Engineer: The target is a DUF6504 domain-containing protein from Chloroflexota: MSEVRVHCAGGAEYPQQPRVFEWLGARYSVAQVLHEWRLPDGIGYRVSTADGAQYELVYRPAREVWEVHALVD

The starting antibody Fv, with chains H: and L: each numbered sequentially, is: VH: EVQLVQSGAEVKKPGSSVKVSCKASGGSFSNSVISWVRQAPGQGLEWMGVIDIINDFINYAQKFQGRVTITADESTSTAYMELSSLRSEDTAVYYCARISSGEGFRTSWGQGTLVTVSS VL: NFMLTQPHSVSESPGKTVTISCTRSSGNIGNAYVQWYQQRPGSAPTTVIYEDNERPSGVPDRFSGSIDSSSNSASLTISGLKTEDEADYYCQSVDSVRIVWVFGGGTKLTVL

Analyst: All structures and binding changes here are computed predictions, with nothing measured at the bench.

Engineer: What does L:Y33K, in CDR-L1, do?

Analyst: The mutant ranks worse than the start. L:Tyr33 hydrogen-bonds to target Arg5 and Glu22 and lies against Glu22, Gly25 and Arg27. Lysine keeps the backbone bond to Gly25 and forms a salt bridge with Glu22, but it loses the ring's packing and puts a positive charge beside Arg5. Those costs probably outweigh the new bridge.

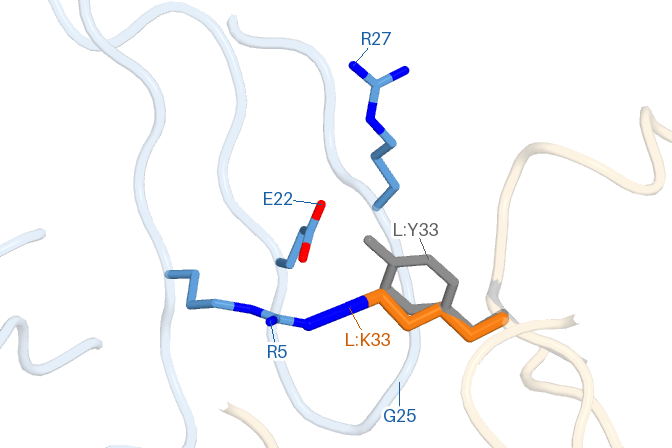
L:Y33K is shown with the old side chain in gray, the new one in orange, and target Arg5, Glu22, Gly25 and Arg27 in blue. These views use one predicted model apiece and draw its polar contacts as dashes; some don't hold up in repeat predictions, and the text doesn't count them.

Engineer: And a small, uncharged residue there, L:Y33A?

Analyst: The predicted effect is again negative. At this position, only the backbone bond to target Gly25 survives, and new hydrogen bonds from H:Ser101 and L:Ala32 do not compensate. Since alanine brings no repulsion, the likely common cause is the loss of tyrosine's ring and hydroxyl.

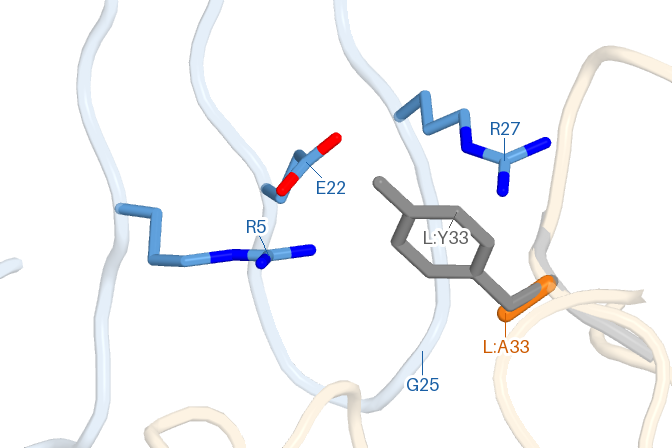
L:Y33A is shown with target Arg5, Glu22, Gly25 and Arg27.

Engineer: How does L:S96V fare in CDR-L3?

Analyst: It ranks worse. L:Ser96 rests against target Tyr28 and hydrogen-bonds to it through its own backbone. The valine mutant has no reliably modelled placement on the target, so contacts cannot explain the drop.

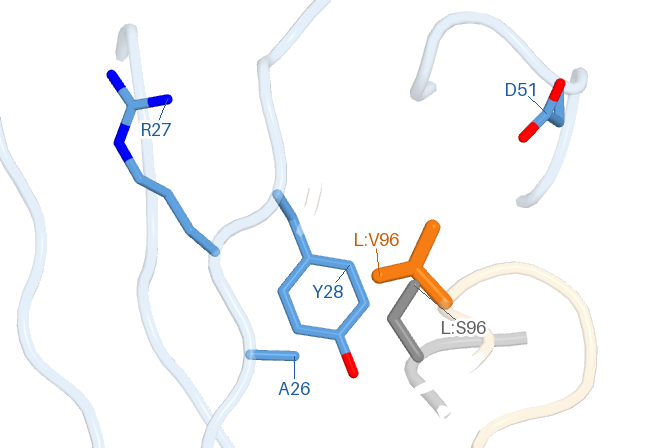
L:S96V appears with target Ala26, Arg27, Tyr28 and Asp51.

Engineer: What about L:A32H, back in CDR-L1?

Analyst: This has a negative predicted effect. Histidine keeps alanine's contact with target Ala26 and adds a hydrogen bond to the backbone of Arg27. However, L:Asn31 loses its backbone bond to Arg27, L:Ser96 loses its bond to target Tyr28, and H:Phe105 comes off target Arg5. The larger ring may gain its bond by displacing its neighbours.

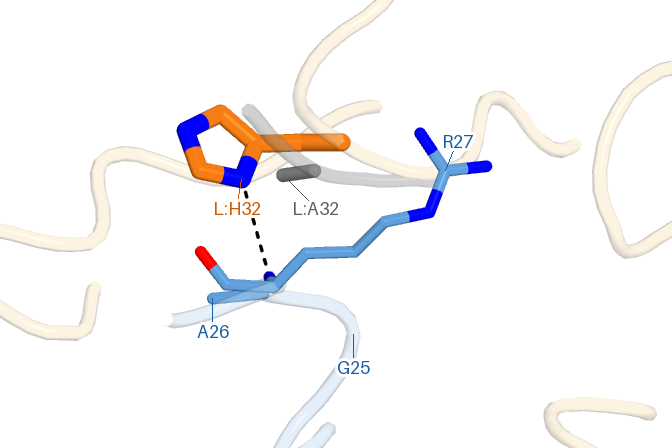
L:A32H is drawn beside target Gly25, Ala26 and Arg27.

Engineer: Does H:G104A in CDR-H3 change anything?

Analyst: The ranking hardly moves. H:Gly104 only grazes target Arg5, and alanine has no consistent partner. H:Ser101 gives up hydrogen bonds to target Ser2 and Glu3, and H:Phe105 leaves target Glu22, which suggests these contacts are dispensable.

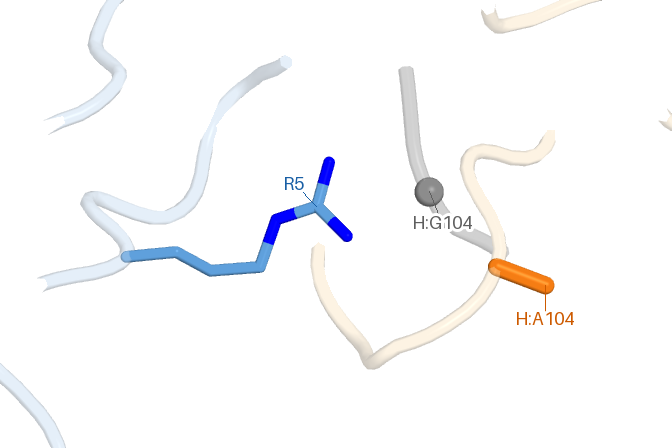
H:G104A is shown with target Arg5.

Engineer: What happens with L:S96A?

Analyst: The predicted effect is neutral, so the starting design remains the incumbent, the best so far. Alanine preserves both the backbone hydrogen bond and the packing with target Tyr28. Serine's hydroxyl therefore seems unnecessary.

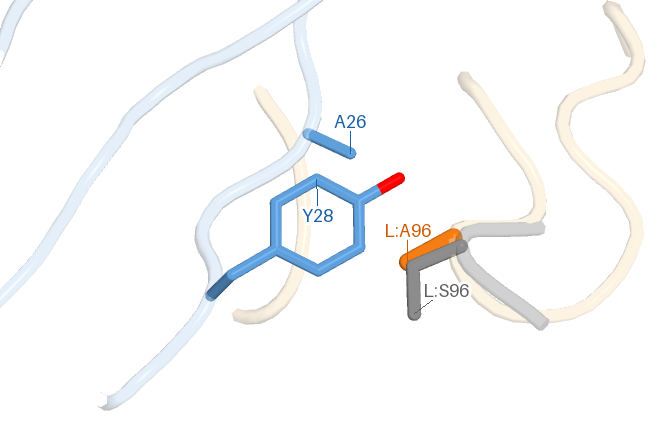
L:S96A appears beside target Ala26 and Tyr28.

Engineer: And L:I99K, further along CDR-L3?

Analyst: This mutant ranks better and becomes the incumbent. L:Ile99 packs against target Trp23. Lysine retains that contact and also reaches target Tyr55, touching it and forming a hydrogen bond. Its hydrocarbon stem can lie along aromatic rings while its amino tip serves as a donor, a combination that plausibly suits this patch.

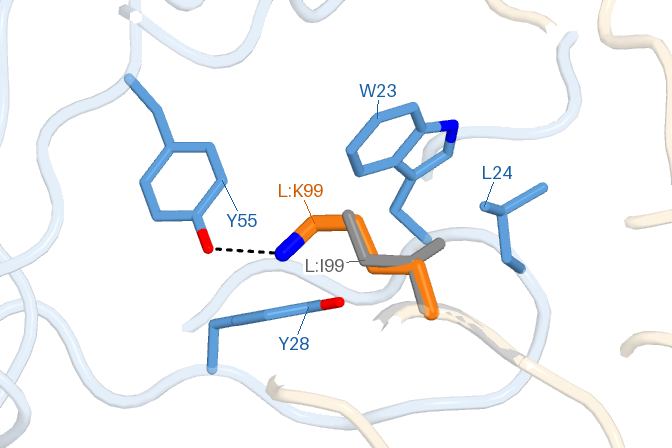
L:I99K is shown with target Trp23, Leu24, Tyr28 and Tyr55.

Engineer: On that background, what does H:N55D do in CDR-H2?

Analyst: The predicted effect is strongly negative. H:Asn55 sits against target Val68 and hydrogen-bonds to its backbone, whereas aspartate only brushes the area. H:Val33 and H:Phe105 also lose contact with target Glu3, and contacts around the target's N-terminus rearrange. Asparagine's amide can donate a hydrogen bond and a charged aspartate cannot, which may be why such similar shapes behave so differently.

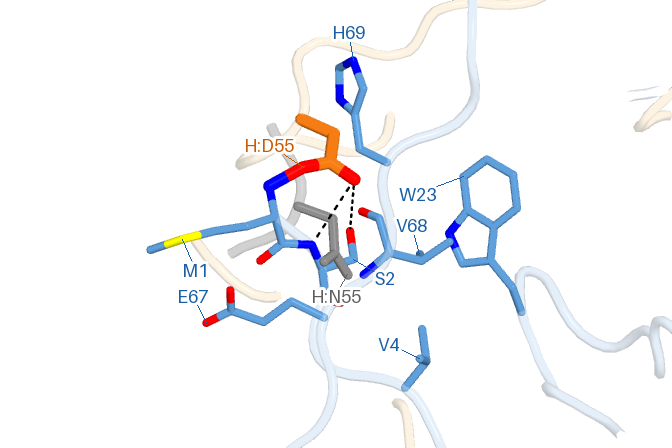
H:N55D is drawn with target Met1, Ser2, Val4, Trp23, Glu67, Val68 and His69.

Engineer: How about its neighbour, with H:I54F?

Analyst: The predicted effect is positive, and the substitution joins L:I99K in the incumbent. Isoleucine scarcely reaches target Glu67, while phenylalanine packs against it. The longer, flat side chain probably covers more of that target strand, since even glutamate offers a nonpolar stem.

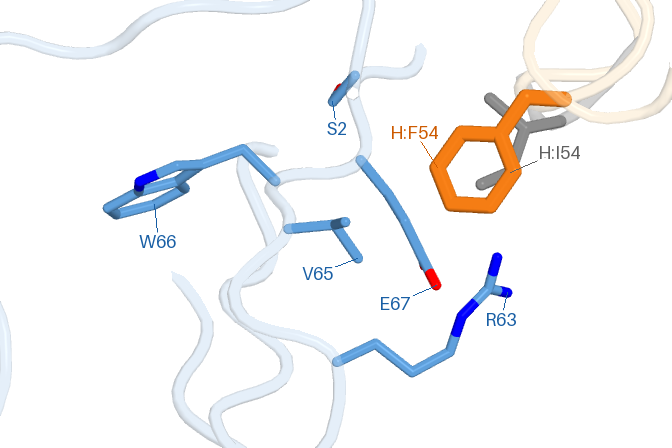
H:I54F appears with target Ser2, Arg63, Val65, Trp66 and Glu67.

Engineer: What comes of combining H:N55V with L:E51K in CDR-L2?

Analyst: The pair ranks far worse. Valine loses asparagine's hydrogen bond and close fit to target Val68. L:Glu51 forms a salt bridge with target Arg5, whereas lysine there finds no lasting contact. Added contacts between H:Ser101 and target Glu3 do not offset this. The result agrees with H:N55D, but the blame cannot be divided between the substitutions.

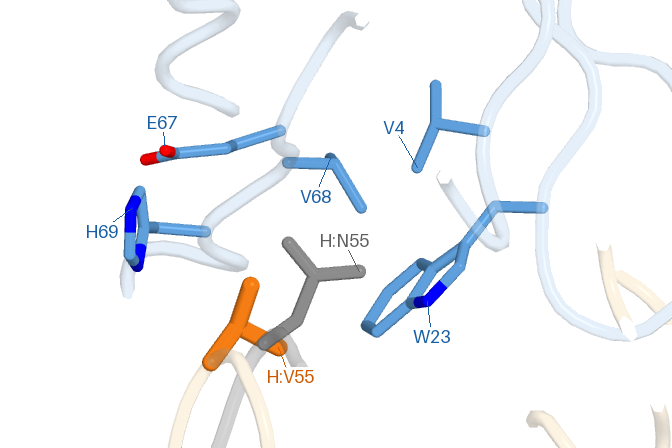
H:N55V is shown with target Val4, Trp23, Glu67, Val68 and His69.

Engineer: What about an aromatic residue in CDR-L3, L:S96F?

Analyst: It ranks worse than the incumbent. Phenylalanine still leans on target Tyr28, and L:Val97 gains contact with target Asp51, but the backbone hydrogen bond to Tyr28 disappears. Accommodating the ring may pull the loop out of bonding position.

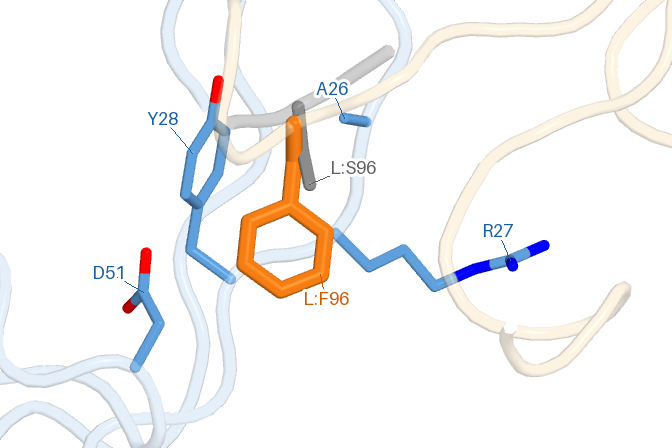
L:S96F is drawn with target Ala26, Arg27, Tyr28 and Asp51.

Engineer: And the same exchange in CDR-H1, H:S28F?

Analyst: The ranking is essentially unchanged. Neither serine nor phenylalanine engages the target consistently, so the extra surface apparently goes unused. The incumbent stays.

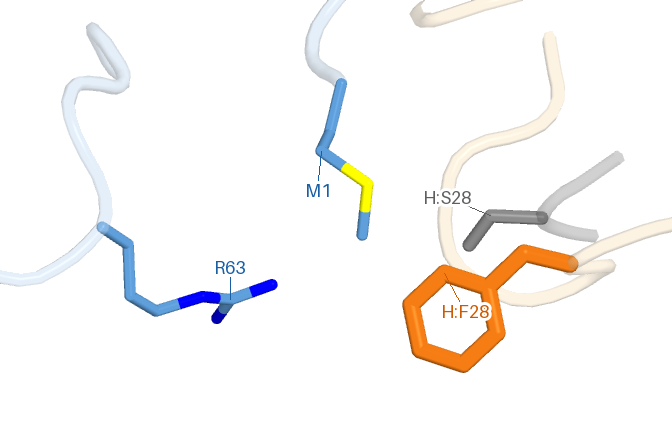
H:S28F appears with target Met1 and Arg63.

Engineer: How does H:F105N fare in CDR-H3?

Analyst: It comes out about level and is not carried forward. H:Phe105 lies against target Glu3, Arg5, Glu22, Leu24 and Gly25, and asparagine holds none of these steadily. New hydrogen bonds between H:Ser101 and Glu3 might compensate, but the contacts do not fully explain the tolerance. A residue can touch much of the target without being essential.

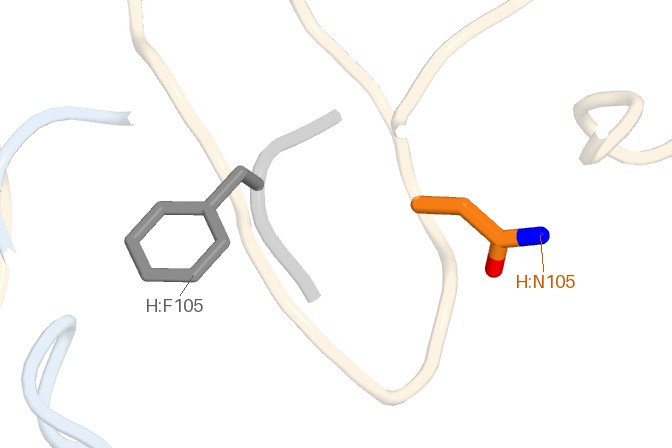
H:F105N is shown with the old binder laid onto the new pose and no target residue near enough to draw.

Engineer: What does H:D52Y do in CDR-H2?

Analyst: Its predicted effect is large and negative. H:Asp52 hydrogen-bonds to target Trp23. The tyrosine mutant yields no trustworthy model of the complex, so its contacts are unknown. Losing a compact acceptor or crowding the site could be responsible, but both are conjecture.

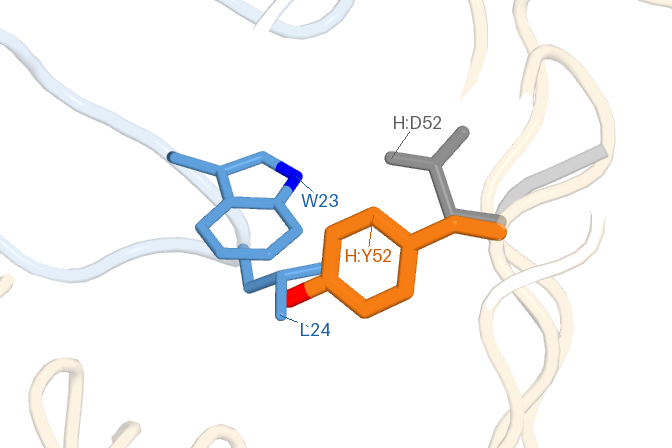
The H:D52Y mutant is laid onto the earlier design's pose, with target Trp23 and Leu24.

Engineer: And a longer polar residue in CDR-L3, L:S96Q?

Analyst: It ranks about the same, so serine stays. Glutamine keeps the backbone bond and packing with target Tyr28, and adds a bond to the backbone of target Arg27 without evident benefit. Alanine and glutamine are tolerated while valine and phenylalanine are not, so preserving the backbone geometry may matter more than size alone.

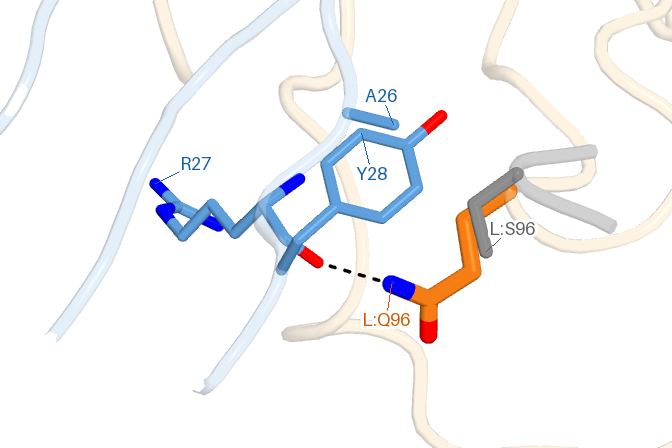
L:S96Q is drawn beside target Ala26, Arg27 and Tyr28.

Engineer: What about H:I99R in CDR-H3 together with L:W101G in CDR-L3?

Analyst: The mutant ranks better, and both substitutions enter the incumbent. H:Ile99 simply rests against target Glu3; arginine keeps that contact and adds a salt bridge. Neither L:Trp101 nor its glycine replacement has a steady target partner, and H:Phe105 loses contact with target Glu22 and Gly25. Charge pairing is a plausible explanation, but removing tryptophan could also let the loops settle differently, so neither substitution earns the credit alone.

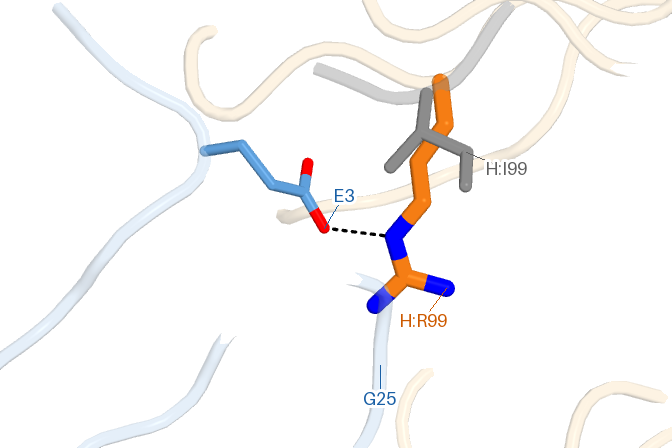
H:I99R appears with target Glu3 and Gly25.

Engineer: How does L:G30D do in CDR-L1?

Analyst: There is no appreciable predicted effect, and glycine is retained. Both residues hydrogen-bond to target Arg27 through their backbone. Aspartate forms no salt bridge in the model, so merely placing an opposite charge nearby appears insufficient.

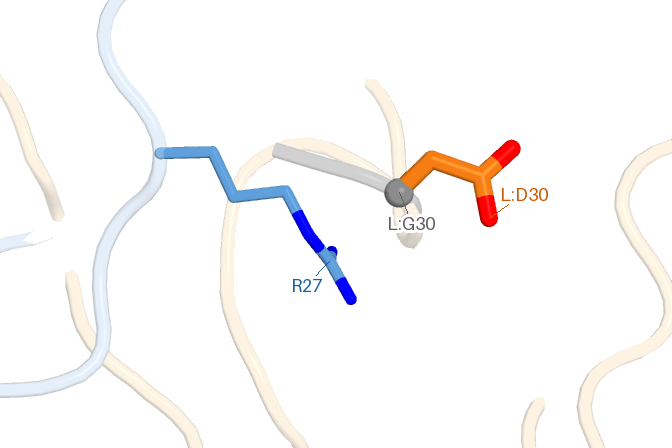
L:G30D is shown beside target Arg27.

Engineer: And H:G102I in CDR-H3?

Analyst: It roughly ties with the incumbent, which stands. Glycine makes only glancing contact with target Met1, and isoleucine finds no stable contact, apparently leaving its hydrophobic surface nothing to cover.

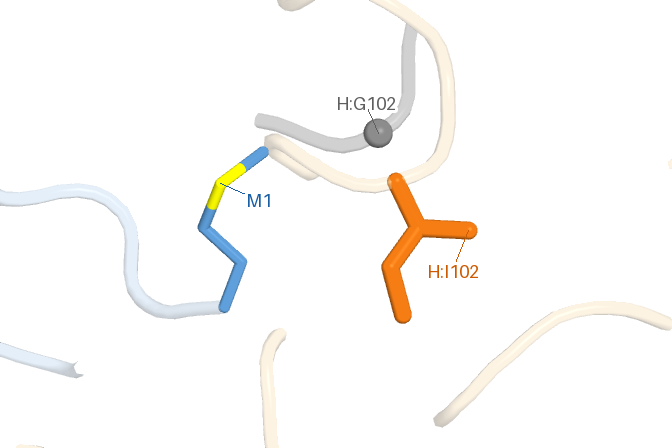
H:G102I is drawn with target Met1.

Engineer: Which design is best overall?

Analyst: The one carrying L:I99K, H:I54F, H:I99R and L:W101G. It ranks far better than the start, and its interface is predicted with confidence. Its sequence is: VH: EVQLVQSGAEVKKPGSSVKVSCKASGGSFSNSVISWVRQAPGQGLEWMGVIDIFNDFINYAQKFQGRVTITADESTSTAYMELSSLRSEDTAVYYCARRSSGEGFRTSWGQGTLVTVSS VL: NFMLTQPHSVSESPGKTVTISCTRSSGNIGNAYVQWYQQRPGSAPTTVIYEDNERPSGVPDRFSGSIDSSSNSASLTISGLKTEDEADYYCQSVDSVRKVGVFGGGTKLTVL

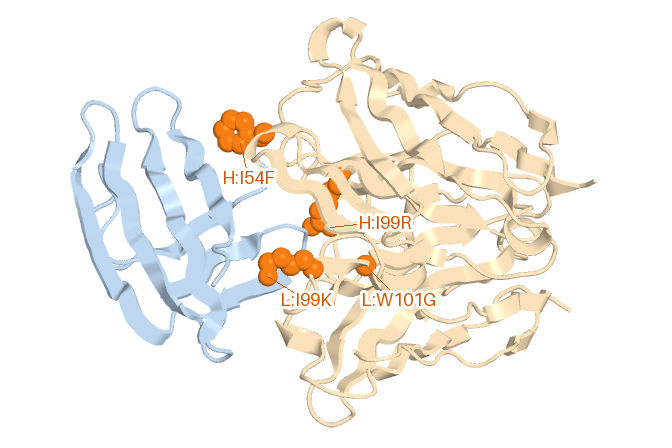
The whole final complex has the target in pale blue and the binder in pale orange, with side chains that differ from the start as orange spheres.

Engineer: What does this target want from a binder?

Analyst: In the light chain, the predictions favor backbone hydrogen bonds along the target's Gly25 to Tyr28 stretch, with L:Tyr33 supplying an aromatic ring and a hydroxyl for target Glu22. They prefer small L:Ala32 to histidine, and accept serine, alanine or glutamine at L:96. The long, polar-tipped L:Lys99 suits target Trp23 and Tyr55. Acidic L:Glu51 and L:Asp52 pair with target Arg5 and Arg27 respectively, though neither is tested alone.

In the heavy chain, they favor compact polar residues, H:Asp52 for target Trp23 and H:Asn55 for the backbone of target Val68, with aromatic H:Phe54 against target Glu67. Positive H:Arg99 opposite target Glu3 is favored in company with L:Gly101.

The predictions weigh most heavily against tyrosine at H:52 and giving up the amide at H:55. They also disfavor removing the ring at L:33 and placing valine or phenylalanine at L:96. Extra bulk at H:28, H:102 or H:104, where it finds no steady partner, brings no expected gain in binding.